# Nanobody variants against an ESX-1 secretion-associated protein

The target is an ESX-1 secretion-associated protein from Mycobacteriaceae.

Target sequence: MAVDSGAMLSGMAAAYVAGSAAVQAILDRNGALANKIGGAVRDVESLRCSVASPDEDVIATVDGLQRVAALYLEPGVMSRCGADRLAELVTETVLAAGEVAAERVRGIRAGYFLPESAPVQSE

Starting nanobody, numbered sequentially along the chain: ELQLVESGGGLVQAGGSLTVSCAASGFTFSYRSMGWSRQAPGKERELVAMISTRGDTKYADTVEGRFTISRDNAKNTLYLQMNSLKPEDTAMYYCVAAYTNELVDDEDDIFYWGQGTQVTVSG

Here is the predicted structure of the unmutated complex.
Amino acid sequence: MAVDSGAMLSGMAAAYVAGSAAVQAILDRNGALANKIGGAVRDVESLRCSVASPDEDVIATVDGLQRVAALYLEPGVMSRCGADRLAELVTETVLAAGEVAAERVRGIRAGYFLPESAPVQSE
Amino acid sequence: ELQLVESGGGLVQAGGSLTVSCAASGFTFSYRSMGWSRQAPGKERELVAMISTRGDTKYADTVEGRFTISRDNAKNTLYLQMNSLKPEDTAMYYCVAAYTNELVDDEDDIFYWGQGTQVTVSG
Repeated sequence: MAVDSGAMLSGMAAAYVAGSAAVQAILDRNGALANKIGGAVRDVESLRCSVASPDEDVIATVDGLQRVAALYLEPGVMSRCGADRLAELVTETVLAAGEVAAERVRGIRAGYFLPESAPVQSE
Repeated sequence: ELQLVESGGGLVQAGGSLTVSCAASGFTFSYRSMGWSRQAPGKERELVAMISTRGDTKYADTVEGRFTISRDNAKNTLYLQMNSLKPEDTAMYYCVAAYTNELVDDEDDIFYWGQGTQVTVSG
């Protein structure tokens, strides 16, 4: 854009500056949006949510995309549980961790993208 | 769909008793510590009672000895028995779910809040 050449001329300086200012505002808004997206992506990708089963025999860890990052089984759980019960326990624990991750991701998204005029219900 | 629906609030005379309950759905209730937070008009919210997945409990000093929290994991229901009620117990009482299975004492660890039920203590 030939902003500098147009801005050096007299009577159109205010209108040209306004046009230049309008373009700059769009660029600044796009840059701010890119920064928000980058921040949200980093926070989601670094997120780790761990949930233990009620008796703490199983601990599942998922990331912000709900991928299983770790699974811990208390020593002896395989001897105490039949295979079907252990599979159910692991599945329930992973799902519970996913629930936590989903809610934390909602909070990350709200913190980066919701405007001040749309208040969040949670307090 | 995640829901916490409180009921049992109402008007009660000072020195009286009231039980509020919370029906939970849409998440793995038995995997989360649960609790009650309250907010009186013009005051900050106060976490008054928490119960872990294993049944361990913790109370705010202002209600200890008078309030009893309990849970029924088979019915996905949380209870608060309030005895020896005082006018200063007048507040909106919110059912809350924590991110983890452990007792928490900070509202930053609460991932979901119910709509609340009003408890008014007269006299």

All structures and binding effects described here are computed, not measured.

## 1. F111D

The binder's F111, in CDR3, rests against target E103. What happens when it becomes aspartate?

Predicted binding is much stronger, and this design becomes the current lead. D111 makes no lasting target contact, but binder R54 and N101 gain hydrogen bonds to the target backbone at A52, S53 and P54, while some other contacts lapse. Removing the ring may let the loops settle more favorably.

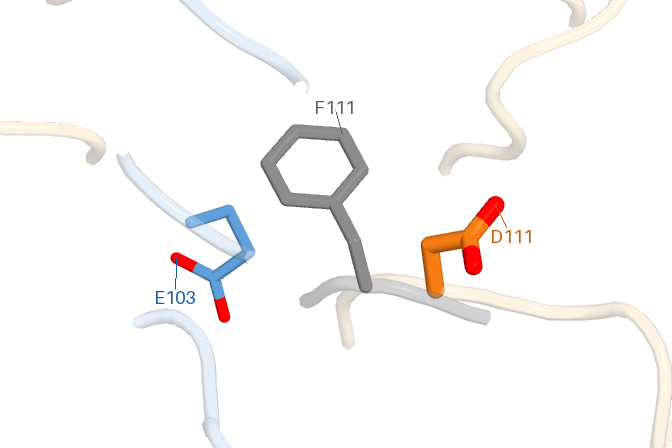
F111D beside target E103, with the old side chain in gray, the new one in orange and the target in blue. The close-ups each come from a single predicted structure, whose polar contacts are dashed; the text counts only contacts that most of the models share.

## 2. T28R/Y112N

In CDR1, binder T28 hydrogen-bonds to target E99; in CDR3, Y112 touches and hydrogen-bonds to target E103. How does T28R/Y112N compare with the current lead?

It ranks higher, and both mutations are carried forward. R28 forms salt bridges with target E92 and E99 and lies along L95 and A96. N112 keeps the hydrogen bond to target E103, which also gains a salt bridge from binder R32. Arginine plausibly suits this acidic helix, though this design alone cannot divide the credit.

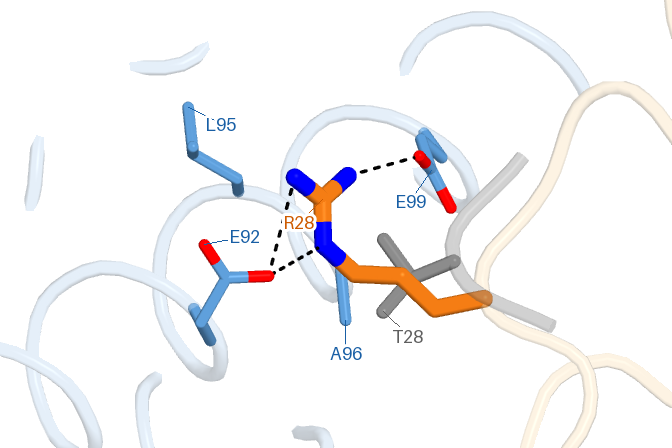
T28R with target E92, L95, A96 and E99.

## 3. N112Y

Binder N112 hydrogen-bonds to target E103. What follows if tyrosine returns while R28 stays?

The mutation is predicted to destabilize the complex, so N112 remains. Y112 both hydrogen-bonds to and presses against target E103, but binder R32 loses its salt bridge there. The smaller amide may simply fit better beside this glutamate.

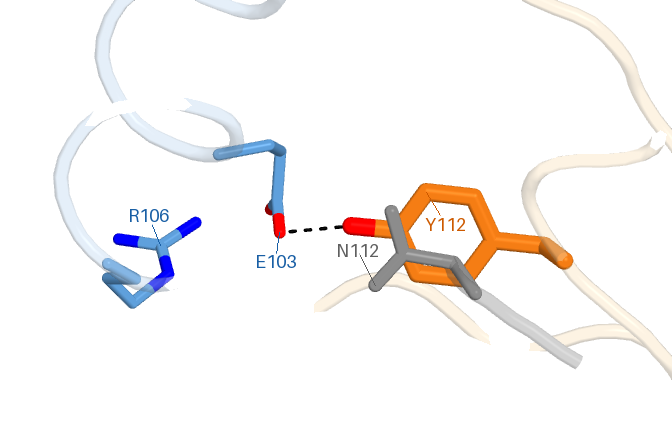
N112Y with target E103 and R106.

## 4. R28Y

Binder R28 pairs with target E92 and E99 and lies across L95 and A96. How does tyrosine fare in its place?

Predicted binding is weaker, and the current lead stands. Y28 covers the same stretch of helix and keeps the backbone hydrogen bond to target E99, but forms neither salt bridge. The positive charge therefore seems to supply something that packing does not.

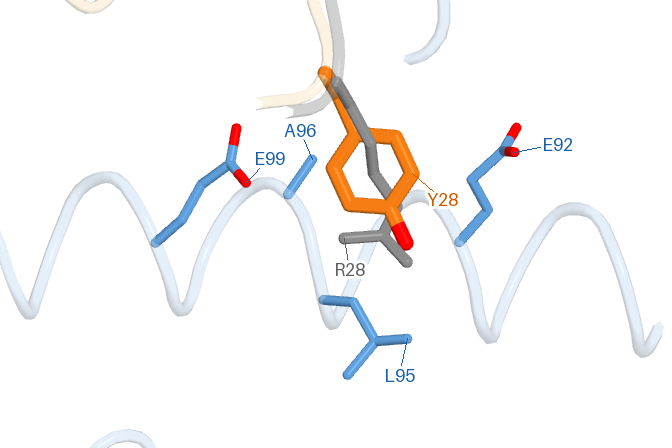
R28Y with target E92, L95, A96 and E99.

## 5. S30W

Binder S30, in CDR1, only grazes target P54. What does a tryptophan do here?

This design ranks far lower and is set aside. It has no reliably modelled binding arrangement, so its contacts cannot be read. One possibility is that the large indole finds no room near the target and dislodges CDR1.

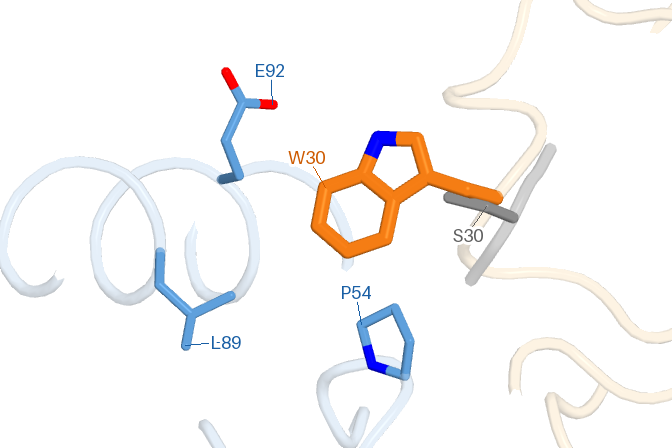
S30W with target P54, L89 and E92.

## 6. Y31D/N101W

Binder Y31, in CDR1, nestles among target A52, S53, P54, E92, T93 and A96 and hydrogen-bonds to T93. In CDR3, N101 hydrogen-bonds to target E56. What is the effect of Y31D/N101W?

The pair is predicted to destabilize the complex greatly, and neither mutation is kept. The binder's placement becomes uncertain. Aspartate would remove the ring's packing and bring negative charge near target E92, while tryptophan could disrupt the bond to E56; either or both may be responsible.

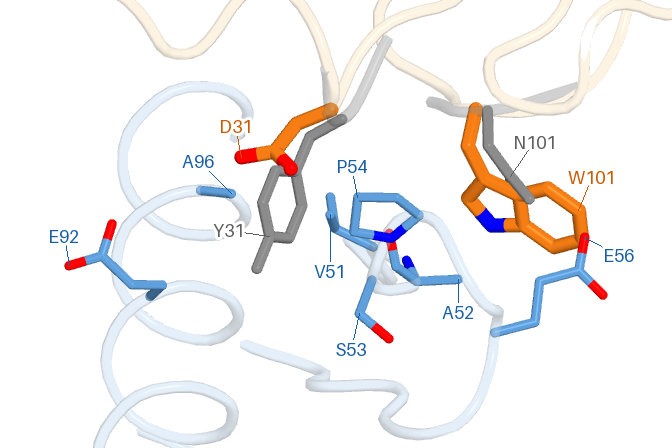
Y31D/N101W laid onto the earlier design's pose, with target V51, A52, S53, P54, E56, E92 and A96.

## 7. Y31F

Binder Y31 offers both a packed ring and a hydrogen bond to target T93. What if phenylalanine removes just the hydroxyl?

Predicted binding is about the same, and the current lead keeps Y31. F31 loses the hydrogen bond but still contacts target S53, P54, E92, T93 and A96. The ring appears to do most of the work.

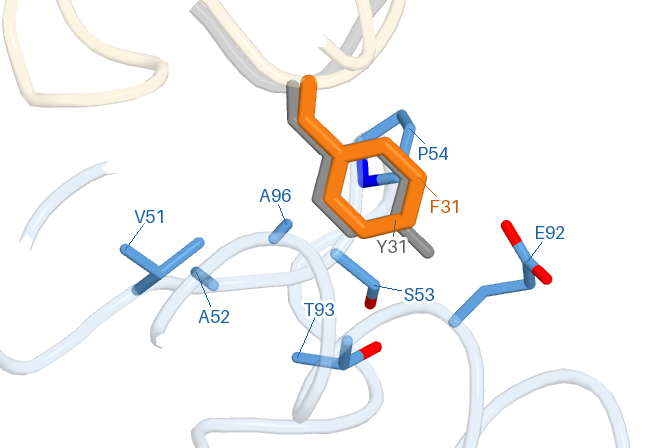
Y31F with target V51, A52, S53, P54, E92, T93 and A96.

## 8. E107P

Binder E107 lies in CDR3 and has no persistent contact with the target. Does proline there change the ranking?

The design ranks higher and becomes the current lead. P107 does not engage the target either, so contacts do not explain the gain. Proline may stiffen the loop in a useful shape, or losing a negative charge may ease repulsion from the acidic target.

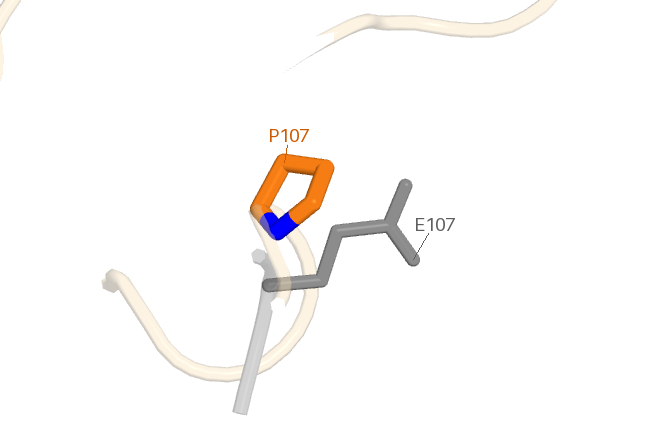
E107P with the old binder laid onto the new pose and no target residue near enough to draw.

## 9. Y31G

The ring of binder Y31 sits between the target's A52 to P54 segment and its helix at E92, T93 and A96. How does glycine compare?

Predicted binding is far weaker, so Y31 stays. No trustworthy pose emerges for this design. Since the hydroxyl is dispensable, the likely cost is the missing ring, perhaps compounded by glycine making CDR1 more flexible.

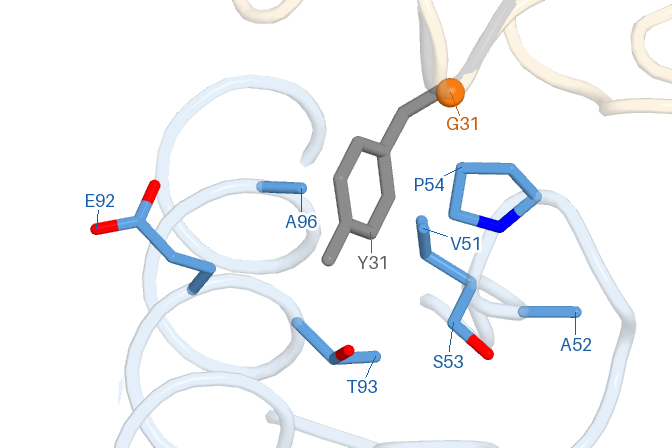
Y31G laid onto the earlier design's pose, with target V51, A52, S53, P54, E92, T93 and A96.

## 10. Y31F

With P107 in place, binder Y31 retains its packing and its hydrogen bond to target T93. What does phenylalanine do in this background?

The ranking is essentially unchanged, and the current lead is retained. F31 touches all the same target residues without the hydrogen bond, and binder T53 gains contact with target P54. This again suggests that aromatic packing is what the site needs.

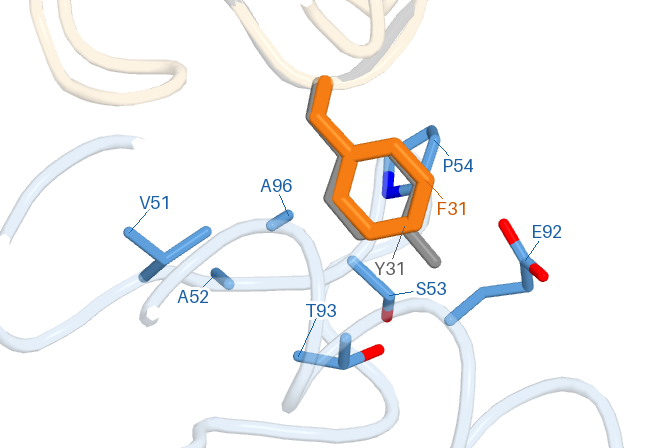
Y31F among target V51, A52, S53, P54, E92, T93 and A96.

## 11. R28M

Binder R28 stretches over target L95 and A96 and forms salt bridges with E92 and E99. What comes of methionine, also long and flexible but uncharged?

It ranks lower, leaving R28 in place. M28 preserves the packing and the backbone hydrogen bond but loses both salt bridges. Binder R32 picks up one to target E99, apparently without making up the difference. As with tyrosine, the missing charge is the likely cause.

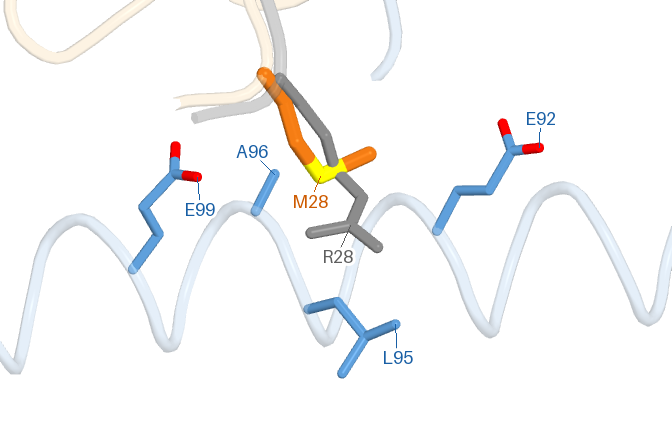
R28M with target E92, L95, A96 and E99.

## 12. D111S

Binder D111 has no stable partner on the target. How does the complex respond to serine?

Its predicted stability hardly moves, and D111 stays. S111 hydrogen-bonds to target E103 while binder N112 loses its own bond to that residue, and binder R32 gains contact with target V100. One hydrogen bond may simply be standing in for another.

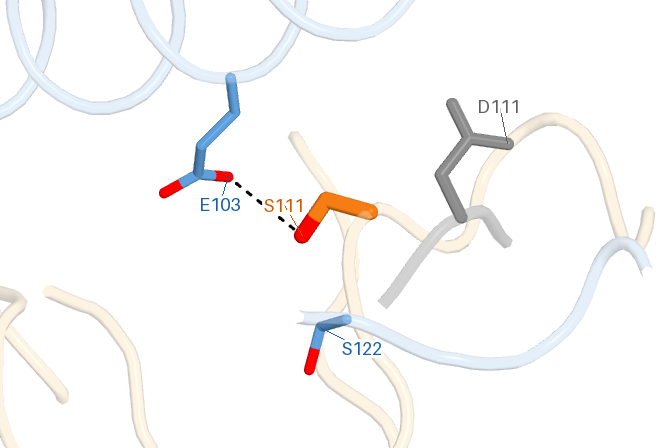
D111S with target E103 and S122.

## 13. Y31F/N112Y

Binder Y31 packs between target P54 and the helix, hydrogen-bonding to T93, and binder N112 hydrogen-bonds to target E103. Where does Y31F/N112Y rank?

It ranks lower than the current lead and is dropped. F31 keeps the packing without the hydrogen bond, and Y112 bonds to and leans on target E103. Y31F alone is neutral in this background, which points to N112Y as the cost, in agreement with design 3.

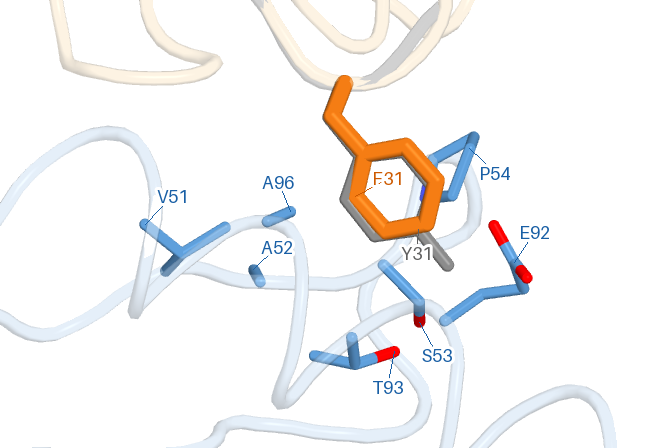
The Y31F mutation of this pair, with target V51, A52, S53, P54, E92, T93 and A96.

## 14. R28K/N112D

Binder R28 bridges target E92 and E99, while binder N112 bonds to target E103. What results from R28K/N112D, which keeps the charge at one position and the shape at the other?

Predicted binding is much weaker, and neither mutation is adopted. The binder shifts: K28 reaches only target E92, D112 has no steady partner, and the links from binder R32 to target E103 and from binder N101 to target E56 disappear. Lysine may be unable to span both glutamates, and aspartate probably repels E103, but the two effects are not separated.

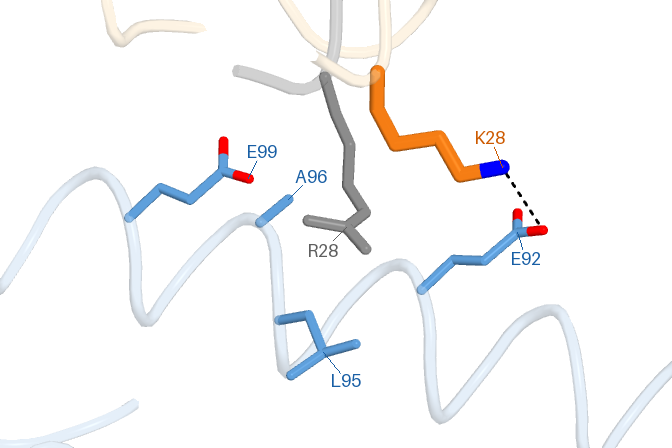
The R28K mutation of this pair, with target E92, L95, A96 and E99.

## 15. N112Y

Binder N112 still hydrogen-bonds to target E103. What does tyrosine alone do now that CDR3 carries P107?

It is predicted to destabilize the complex severely, so the current lead holds. Y112 keeps the hydrogen bond and adds packing against target E103, and binder T53 gains contact with target P54. These contacts explain neither the loss nor why it is larger than in design 13. The bulky ring might strain CDR3.

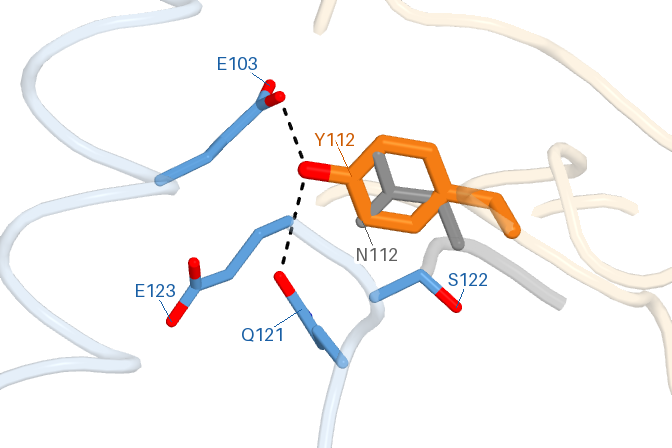
N112Y with target E103, Q121, S122 and E123.

## 16. D111Q

Binder D111 makes no sustained target contact. What happens with the longer, neutral glutamine?

The design ranks about level with the current lead, which keeps D111. Q111 also finds no lasting partner. With aspartate, serine and glutamine performing alike, the gain in design 1 probably comes from removing phenylalanine rather than from adding a charge.

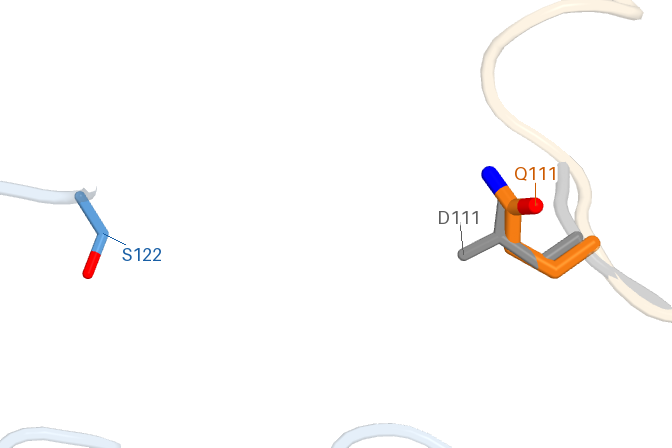
D111Q with target S122.

## What the predictions favor

The best design overall is design 8, which carries T28R/E107P/F111D/Y112N and ranks far higher than the starting nanobody.

Its sequence: ELQLVESGGGLVQAGGSLTVSCAASGFRFSYRSMGWSRQAPGKERELVAMISTRGDTKYADTVEGRFTISRDNAKNTLYLQMNSLKPEDTAMYYCVAAYTNELVDDPDDIDNWGQGTQVTVSG

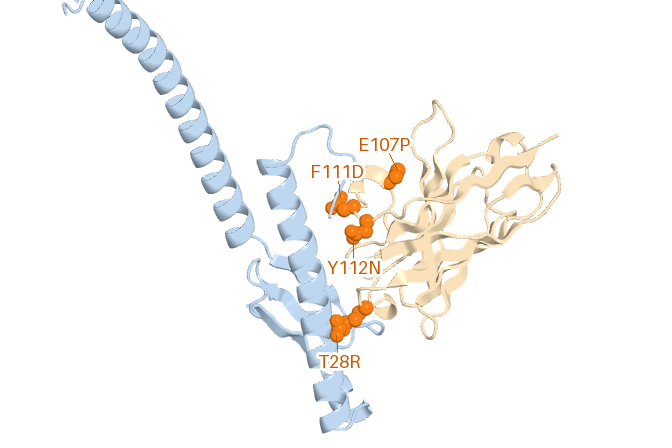
The whole final complex, with the target in pale blue, the binder in pale orange and the side chains that differ from the start as orange spheres.

The modelled interface centers on an acidic target helix, from E92 to R104, and the neighboring segment from A52 to E56. In CDR1, the predictions favor arginine at binder position 28, where it both packs along the helix and pairs with target E92 and E99. At binder position 31 they favor an aromatic ring, with tyrosine and phenylalanine about equal.

In CDR3, they favor asparagine at 112 for its compact hydrogen bond to target E103, a polar residue over phenylalanine at 111, and proline over glutamate at 107. Binder R32 also pairs with target E103, binder Y99 rests on target V100, E103 and R104, and binder T53, R54 and N101 hydrogen-bond to the target's P54 to E56 loop. None of these supporting positions is varied alone, so their preferences remain open.

For predicted binding, the binder changes to avoid are uncharged replacements at 28, tryptophan at 30, loss of the ring at 31, aromatic residues at 111 or 112, and the combinations R28K/N112D and Y31D/N101W.